Interface swaps in a nanobody designed against a DUF465 domain-containing protein

Target, a DUF465 domain-containing protein from Alteromonadales: MTIEKHDLLHEFPDHHHTIRHLKMHDNHFAKLFNQYNELDQEVRHIEEGITAKSDEYLETCKKVRVKLKDELFGMIKQTEATL

Starting nanobody (numbered sequentially along the chain): QVQLQESGGGLVQAGGSLRLSCAASGNIISDNATGWYRQAPGKERELVAGIFINGATLYADSVKGRFTISRDNAKNTVYLQMNSLKPEDTAVYYCAVITEGRTPKSPGEAYWGQGTQVTVSS

Predicted starting complex, target first:
Amino acid sequence: MTIEKHDLLHEFPDHHHTIRHLKMHDNHFAKLFNQYNELDQEVRHIEEGITAKSDEYLETCKKVRVKLKDELFGMIKQTEATL
Amino acid sequence: QVQLQESGGGLVQAGGSLRLSCAASGNIISDNATGWYRQAPGKERELVAGIFINGATLYADSVKGRFTISRDNAKNTVYLQMNSLKPEDTAVYYCAVITEGRTPKSPGEAYWGQGTQVTVSS
Repeated sequence: MTIEKHDLLHEFPDHHHTIRHLKMHDNHFAKLFNQYNELDQEVRHIEEGITAKSDEYLETCKKVRVKLKDELFGMIKQTEATL
Repeated sequence: QVQLQESGGGLVQAGGSLRLSCAASGNIISDNATGWYRQAPGKERELVAGIFINGATLYADSVKGRFTISRDNAKNTVYLQMNSLKPEDTAVYYCAVITEGRTPKSPGEAYWGQGTQVTVSS
């Protein structure tokens, strides 16, 4: 019954310095980061039964979460490649 | 200051279609989430459709399959195509540009339009 957290620090354990750097210095990254975390919280609330939504709505939220994660990871890798 | 102007509302028969537009006075659509919301008399404002920063879309269950949200970053405009309209869709429709990385579901600090009336007669 445990709902798994998908926050970015758990998703990218080896990239914490780069994440901190980008959050502080890149407004686009900071917005994407916050949007990912808010969407992850919504998914958890639906799965925990706190918020009632359709299965299709939940699946859409999960797909958007994956797309946000992929974009965030792309920025992380690009930043690390320029060091 | 950013201003949002909705247009395209009006009176339409049930089963009809309308297309709403929301033009922003600044170049703010491309790097912010956006959404369409509605408020019927005596009810709370509710999310109808949203676009995340990455372009992904999300719809209220009540409109899924009938409404389509889109944006044109070059024109700094957000659209809502409304098909198969029902009397229950009657409301004032508002657009919003959601700042600070908030989501369409929880807009928080947002820029809001003044609203456009949609009335669907049976």

All structures and outcomes described here come from computation, and none has been measured in the laboratory.

(1) The first variant, F52Y/R102K, is predicted to be harmful relative to the starting design, which remains the parent. In CDR2, Tyr52 lies against target Gln35, Leu39 and Val64 just as Phe52 does, but brings a hydroxyl to a largely nonpolar patch. In CDR3, Lys102 keeps the arginine's salt bridge to target Glu38 without packing against that residue, and binder Thr103 loses its backbone hydrogen bond to Glu38. Either swap could be responsible.

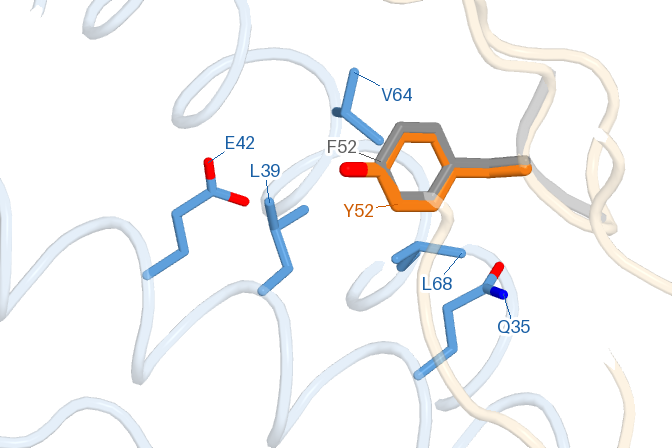
F52Y, with the old side chain in gray, the new one in orange, and target Gln35, Leu39, Glu42, Val64 and Leu68 in blue. Only one of the repeated predictions is pictured each time, with dashes for its possible hydrogen bonds; a bond that most other predictions lack is treated as absent in the text.

(2) With Y59L/G101N, predicted binding is reduced, and the parent is kept. Binder position 59 only grazes target Tyr57 with either side chain. Gly101 in CDR3 makes backbone hydrogen bonds with target Asn34 and Gln35, which Asn101 trades for packing against target Lys31 and Asn34. Binder Glu100 also loses its backbone bond to Asn34, suggesting that the added side chain displaces the loop from the target helix.

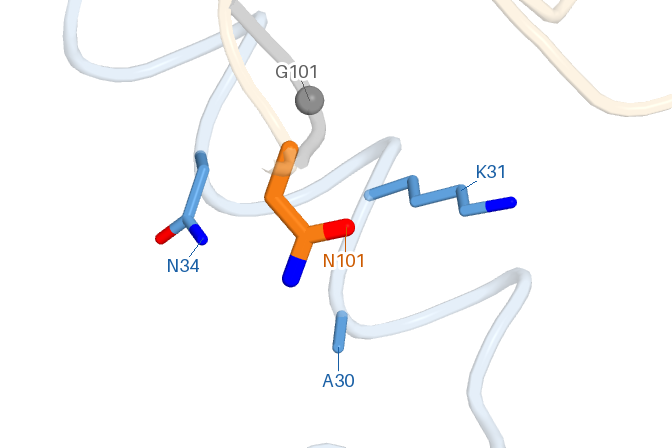
G101N beside target Ala30, Lys31 and Asn34.

(3) The predicted effect of N32D/L58P is strongly negative, and both swaps are dropped. In the parent, Asn32 of CDR1 hydrogen-bonds to target Lys31, and Leu58 of CDR2 rests on target Tyr57, Thr60 and Cys61. The variant cannot be placed reliably on the target, so its contacts are unknown. Proline lacks a backbone NH and may distort the strand, though its effect cannot be separated from that of Asp32.

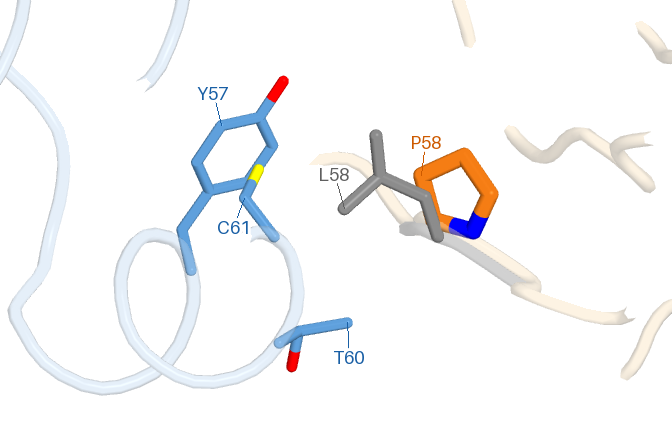
L58P superimposed on the parent's pose, near target Tyr57, Thr60 and Cys61.

(4) A56F/R102K is predicted to be very harmful and is not adopted. No dependable model of the complex emerges. Ala56 in CDR2 sits directly against target Val64, where a phenyl ring may not fit. R102K, which alters the partner of target Glu38, also occurs in the less damaging variant 1, so suspicion falls mainly on Phe56.

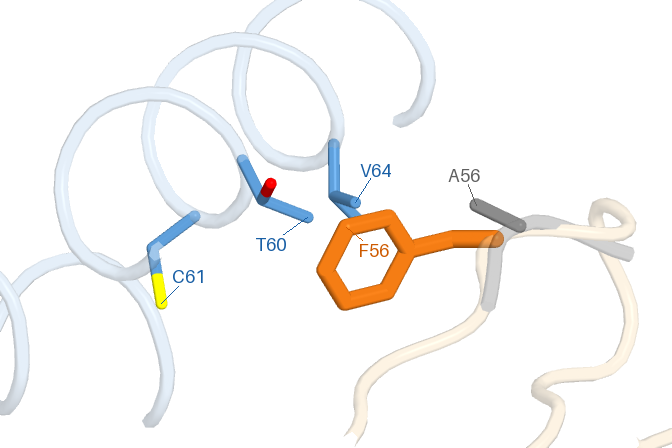
A56F laid onto the parent's pose, with target Thr60, Cys61 and Val64.

(5) The single swap Y59R leaves predicted binding essentially unchanged, and the parent stays. Arg59, like Tyr59, makes only glancing contact with target Tyr57. Tolerance of such different chemistry suggests that this CDR2 side chain contributes little directly to the interface.

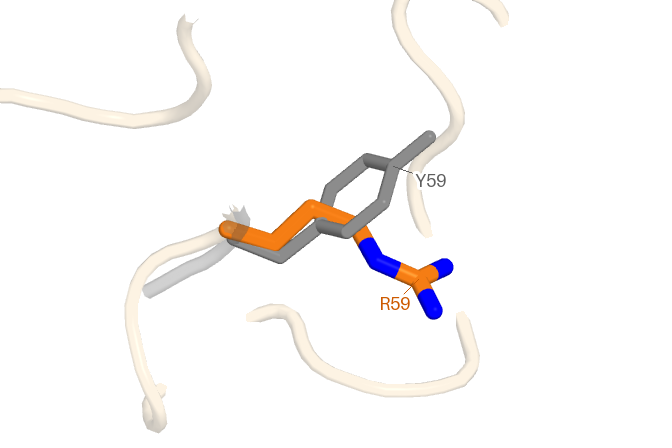
Y59R, with no target residue near enough to be drawn.

(6) D31T/Y59G is predicted to be helpful and becomes the parent. Thr31 in CDR1 keeps a backbone hydrogen bond to target Lys31, but gives up the aspartate's salt bridge to that lysine and its hydrogen bond to target His28. Binder Gly59 remains peripheral. Elsewhere, binder Ile53 gains contact with His28, while binder Glu100 loses its backbone bond to target Asn34. These contacts do not readily explain the gain.

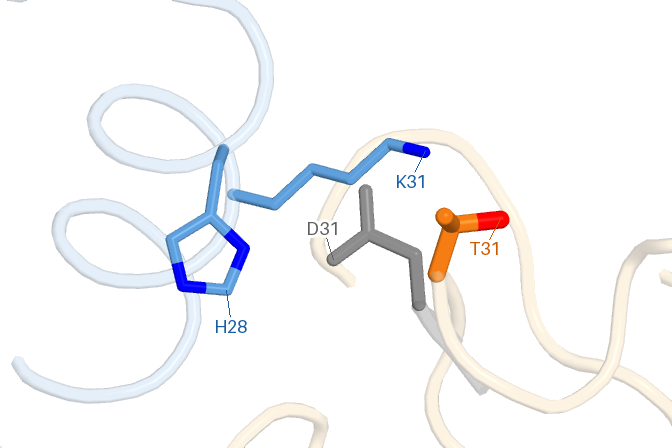
D31T facing target His28 and Lys31.

(7) L58I reduces predicted binding and is discarded. Binder Leu58 spans target Tyr57, Thr60 and Cys61, whereas Ile58 reaches only Thr60. The two residues match in size and are both hydrophobic, so shape is the likely cause: isoleucine branches next to the backbone and seems less able to spread across this helical surface.

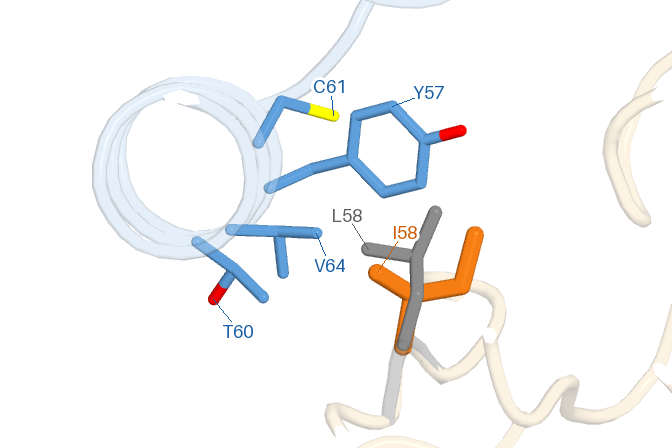
L58I against target Tyr57, Thr60, Cys61 and Val64.

(8) For T31D/A56S, the predicted effect is positive, and the variant becomes the parent. The restored Asp31 regains its salt bridge to target Lys31 and its hydrogen bond to target His28, while Ser56 is small enough to keep the alanine's contact with target Val64. Binder Glu100 and Gly101 gain backbone bonds to target Asn34, and framework Asp61 now packs against target Ser54. Binder Ile53 loses contact with His28, and binder Thr103 loses a hydrogen bond to target Glu38. The recovered charge pair plausibly helps, but neither swap is tested alone. The parent now differs from the start by A56S/Y59G.

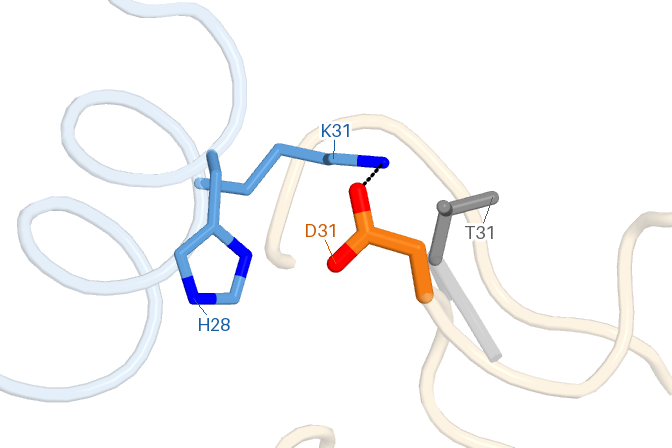
T31D next to target His28 and Lys31.

(9) Predicted binding is greatly reduced by F52L/G101H, so the parent stands. Leu52 keeps contact with target Gln35 but not with Leu39 or Val64, and binder Leu58 separates from target Tyr57 and Thr60. His101 hydrogen-bonds to target Asn27 and packs along Ala30, Lys31 and Asn34, but lacks the glycine's main-chain bond to Gln35. The new contacts, including a hydrogen bond from binder Asn54 to target Glu71, apparently cannot make up for these losses.

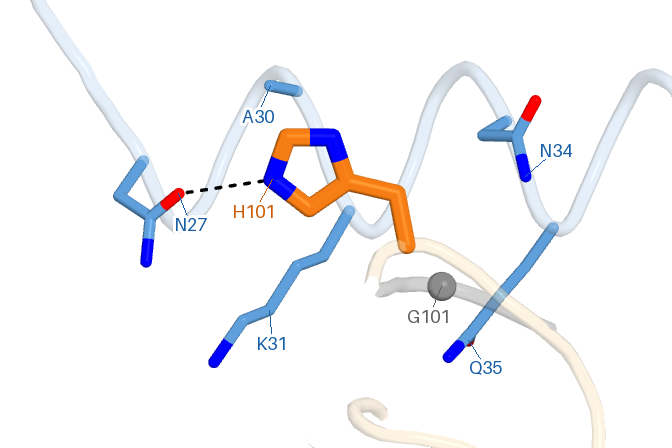
G101H among target Asn27, Ala30, Lys31, Asn34 and Gln35.

(10) D31A/I53T has a large negative predicted effect and is rejected. Its binding mode is uncertain, so only the parent's contacts offer clues. Alanine cannot supply the side-chain bonds of Asp31 to target His28 and Lys31. Threonine is smaller and more polar than Ile53 of CDR2, which nestles against target Lys31, Leu32 and Gln35. Both swaps may therefore loosen the same region.

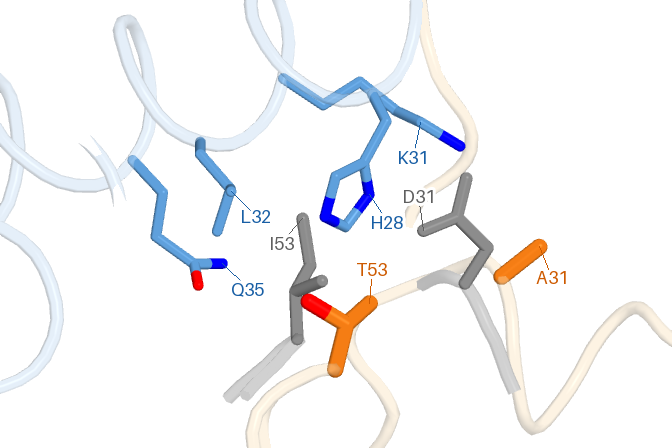
I53T and D31A overlaid on the parent's pose, with target His28, Lys31, Leu32 and Gln35.

(11) D31G/A33K is predicted to be severely harmful, and the parent is retained. The model finds no trustworthy placement for this variant. Glycine removes the carboxylate that pairs with target Lys31. Binder Ala33 only brushes target Gln35, and a long, positive lysine in its place may crowd the interface or repel Lys31.

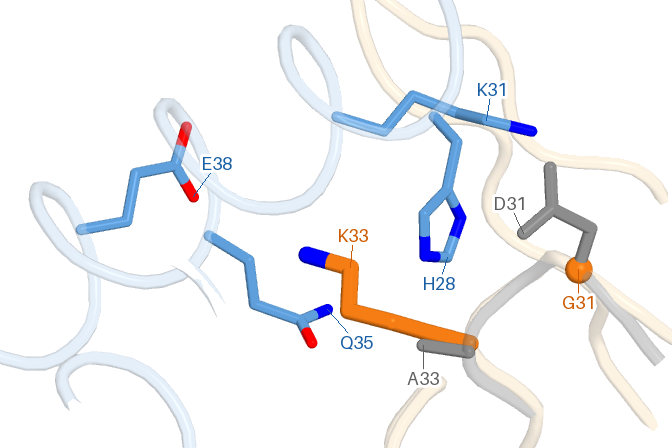
D31G and A33K placed on the parent's pose, near target His28, Lys31, Gln35 and Glu38.

(12) With S56D/E100S, predicted binding is sharply reduced, and neither swap is kept. The complex is too uncertain for contacts to be assigned. Asp56 would put a charge against nonpolar target Val64, probably at a cost in desolvation. Binder Glu100 meets target Asn34 through a backbone hydrogen bond that serine could in principle keep, although an effect on CDR3 cannot be excluded.

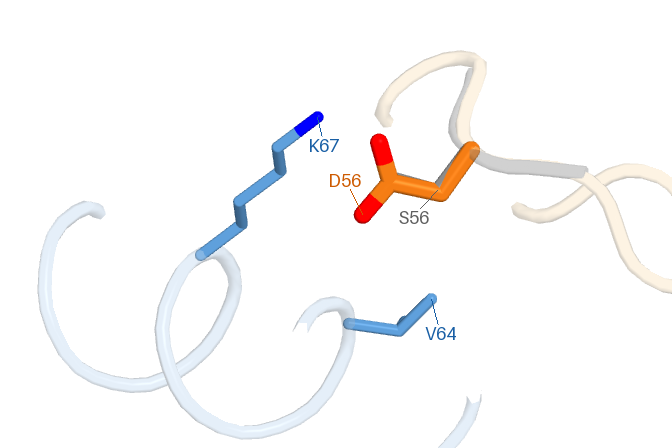
S56D superimposed on the parent's pose, beside target Val64 and Lys67.

(13) K105I improves predicted binding and is carried forward in the new parent. Lys105 of CDR3 packs against target Glu42 but also lies close to the like charge of target Lys53. Ile105 preserves the packing without the charge, so relief of repulsion is a reasonable explanation. Binder Ile53 regains target His28 and binder Thr103 regains its hydrogen bond to target Glu38, while binder Gly101 loses its backbone bond to target Asn34.

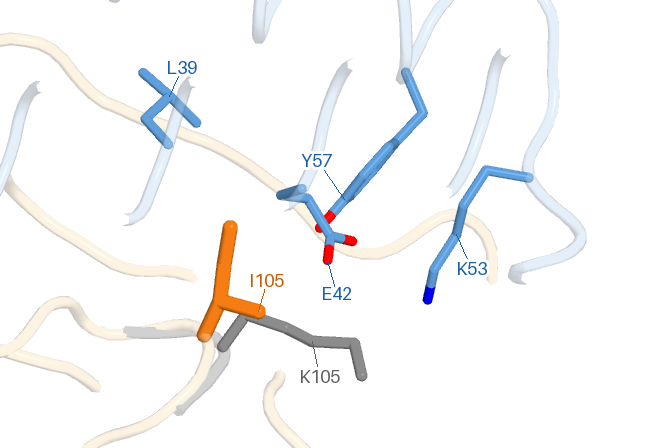
K105I with target Leu39, Glu42, Lys53 and Tyr57.

(14) The predicted effect of L58I/G101M is negative, leaving the parent in place. Ile58 holds target Tyr57 but loses Thr60 and Cys61, again covering less than leucine. Met101 packs against target Ala30, Lys31 and Asn34, where the parent's glycine makes little contact, and framework Lys64 forms a salt bridge with target Glu56. Since L58I is unfavorable alone in variant 7, the methionine's own effect is unclear.

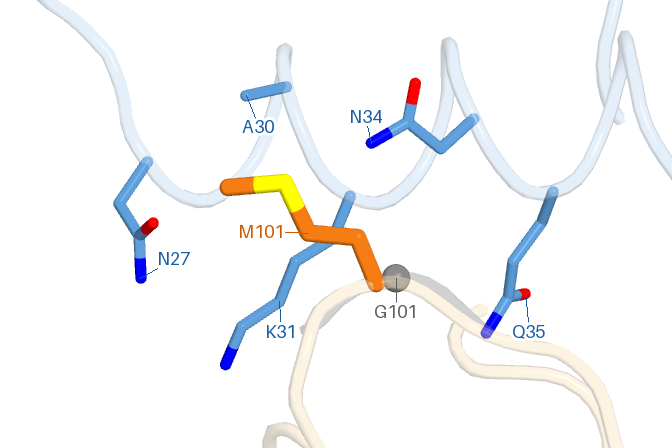
G101M alongside target Asn27, Ala30, Lys31, Asn34 and Gln35.

(15) F52Y/I105F is predicted to be harmful and is set aside. Tyr52 retains target Gln35, Leu39 and Val64, and Phe105 extends from target Glu42 onto Glu38 and Leu39, while binder Ile53 loses target His28. The contacts give no clear explanation. Both variants containing Tyr52 fare worse than their parents, which hints at a penalty for the hydroxyl without isolating it.

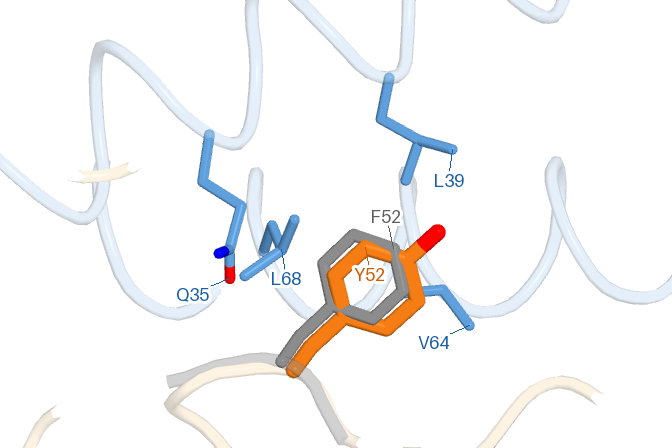
F52Y surrounded by target Gln35, Leu39, Val64 and Leu68.

(16) For I53M/G101S, predicted binding is reduced, and the parent is unchanged. Met53 reproduces the isoleucine's contacts with target His28, Lys31, Leu32 and Gln35, and Ser101 adds packing and a hydrogen bond at target Asn34. However, binder Asp31 loses its hydrogen bonds to His28 and Lys31 along with its salt bridge. This indirect loss may account for the result, and either swap could cause it.

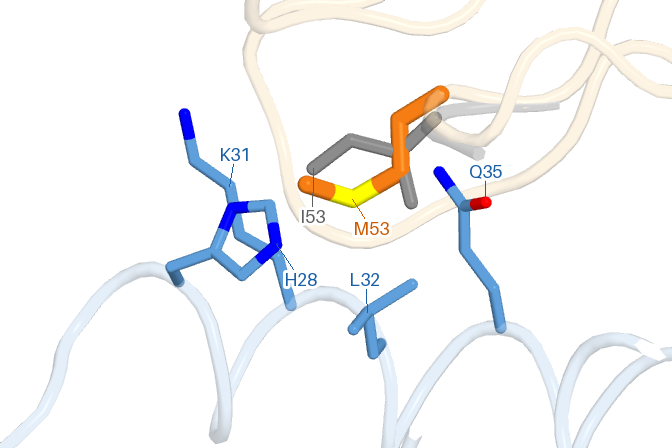
I53M against target His28, Lys31, Leu32 and Gln35.

(17) L58Y is predicted to be very harmful and is not retained. Tyr58 touches target Tyr57 and Thr60 but no longer Cys61. Framework Asp61 loses its hydrogen bond to the backbone of target Ser54 and approaches the like charge of target Glu56, although framework Lys64 pairs with that glutamate. Farther away, binder Ile53 loses target His28 and binder Thr103 loses its backbone bond to target Glu38. Such scattered changes suggest that the larger ring shifts the whole nanobody.

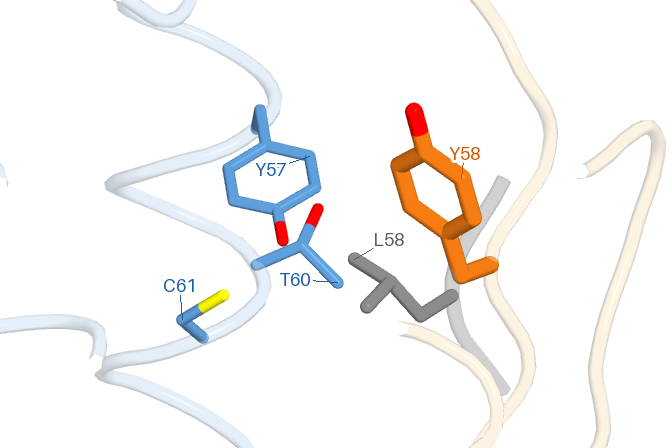
L58Y beside target Tyr57, Thr60 and Cys61.

(18) The predicted effect of F52R/I105V is strongly negative, and the parent is kept. No reliable bound arrangement is obtained. Arginine would replace the ring covering target Leu39 and Val64 with a charged group that is costly to bury. This seems a likelier cause than shortening binder Ile105 beside target Glu42, though the swaps are tested only together.

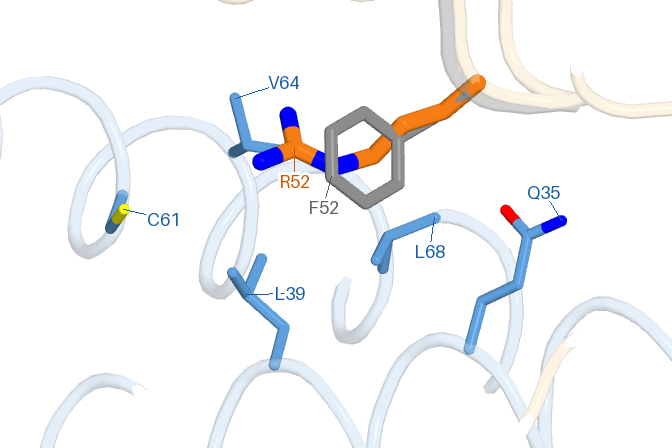
F52R laid onto the parent's pose, with target Gln35, Leu39, Cys61, Val64 and Leu68.

The best design is variant 13, which carries A56S/Y59G/K105I. Its predicted binding is greatly improved over the start, and its interface is modelled with confidence.

Final nanobody: QVQLQESGGGLVQAGGSLRLSCAASGNIISDNATGWYRQAPGKERELVAGIFINGSTLGADSVKGRFTISRDNAKNTVYLQMNSLKPEDTAVYYCAVITEGRTPISPGEAYWGQGTQVTVSS

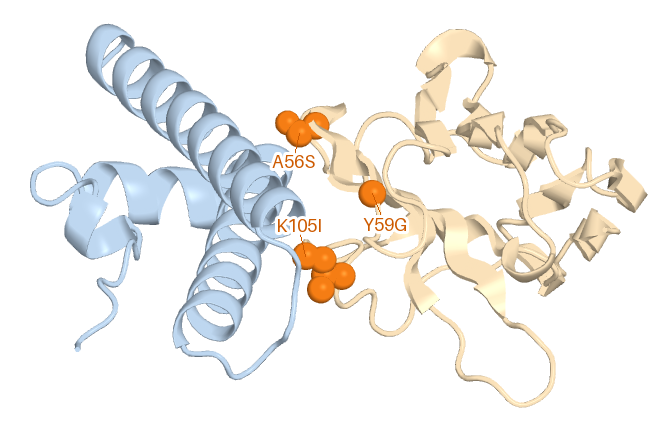
The final complex, with the target in pale blue, the binder in pale orange and the side chains that differ from the start as orange spheres.

The predictions favor a binder that covers this mostly helical site with closely fitted hydrophobic side chains from CDR2. Phe52 lies on target Gln35, Leu39 and Val64, Ile53 on target His28, Lys31, Leu32 and Gln35, and Leu58 on target Tyr57, Thr60 and Cys61. The evidence is firmest for Leu58, which outperforms both isoleucine and tyrosine in single swaps. Binder position 56 appears to suit a small, uncharged residue against target Val64, while position 59 needs no side chain for contact.

Around this core, the predictions favor complementary charges: binder Asp31 opposite target Lys31 (though threonine is tolerated), binder Arg102 opposite target Glu38 with support from Thr103, and an uncharged isoleucine instead of lysine at binder position 105, near target Lys53. On the weaker evidence of paired swaps, they disfavor tyrosine, leucine or arginine at binder position 52, threonine or methionine at 53, bulk or negative charge at 56, proline at 58 and lysine at 33. No variant that replaces binder Gly101 improves on its parent, even when the new side chain adds contacts.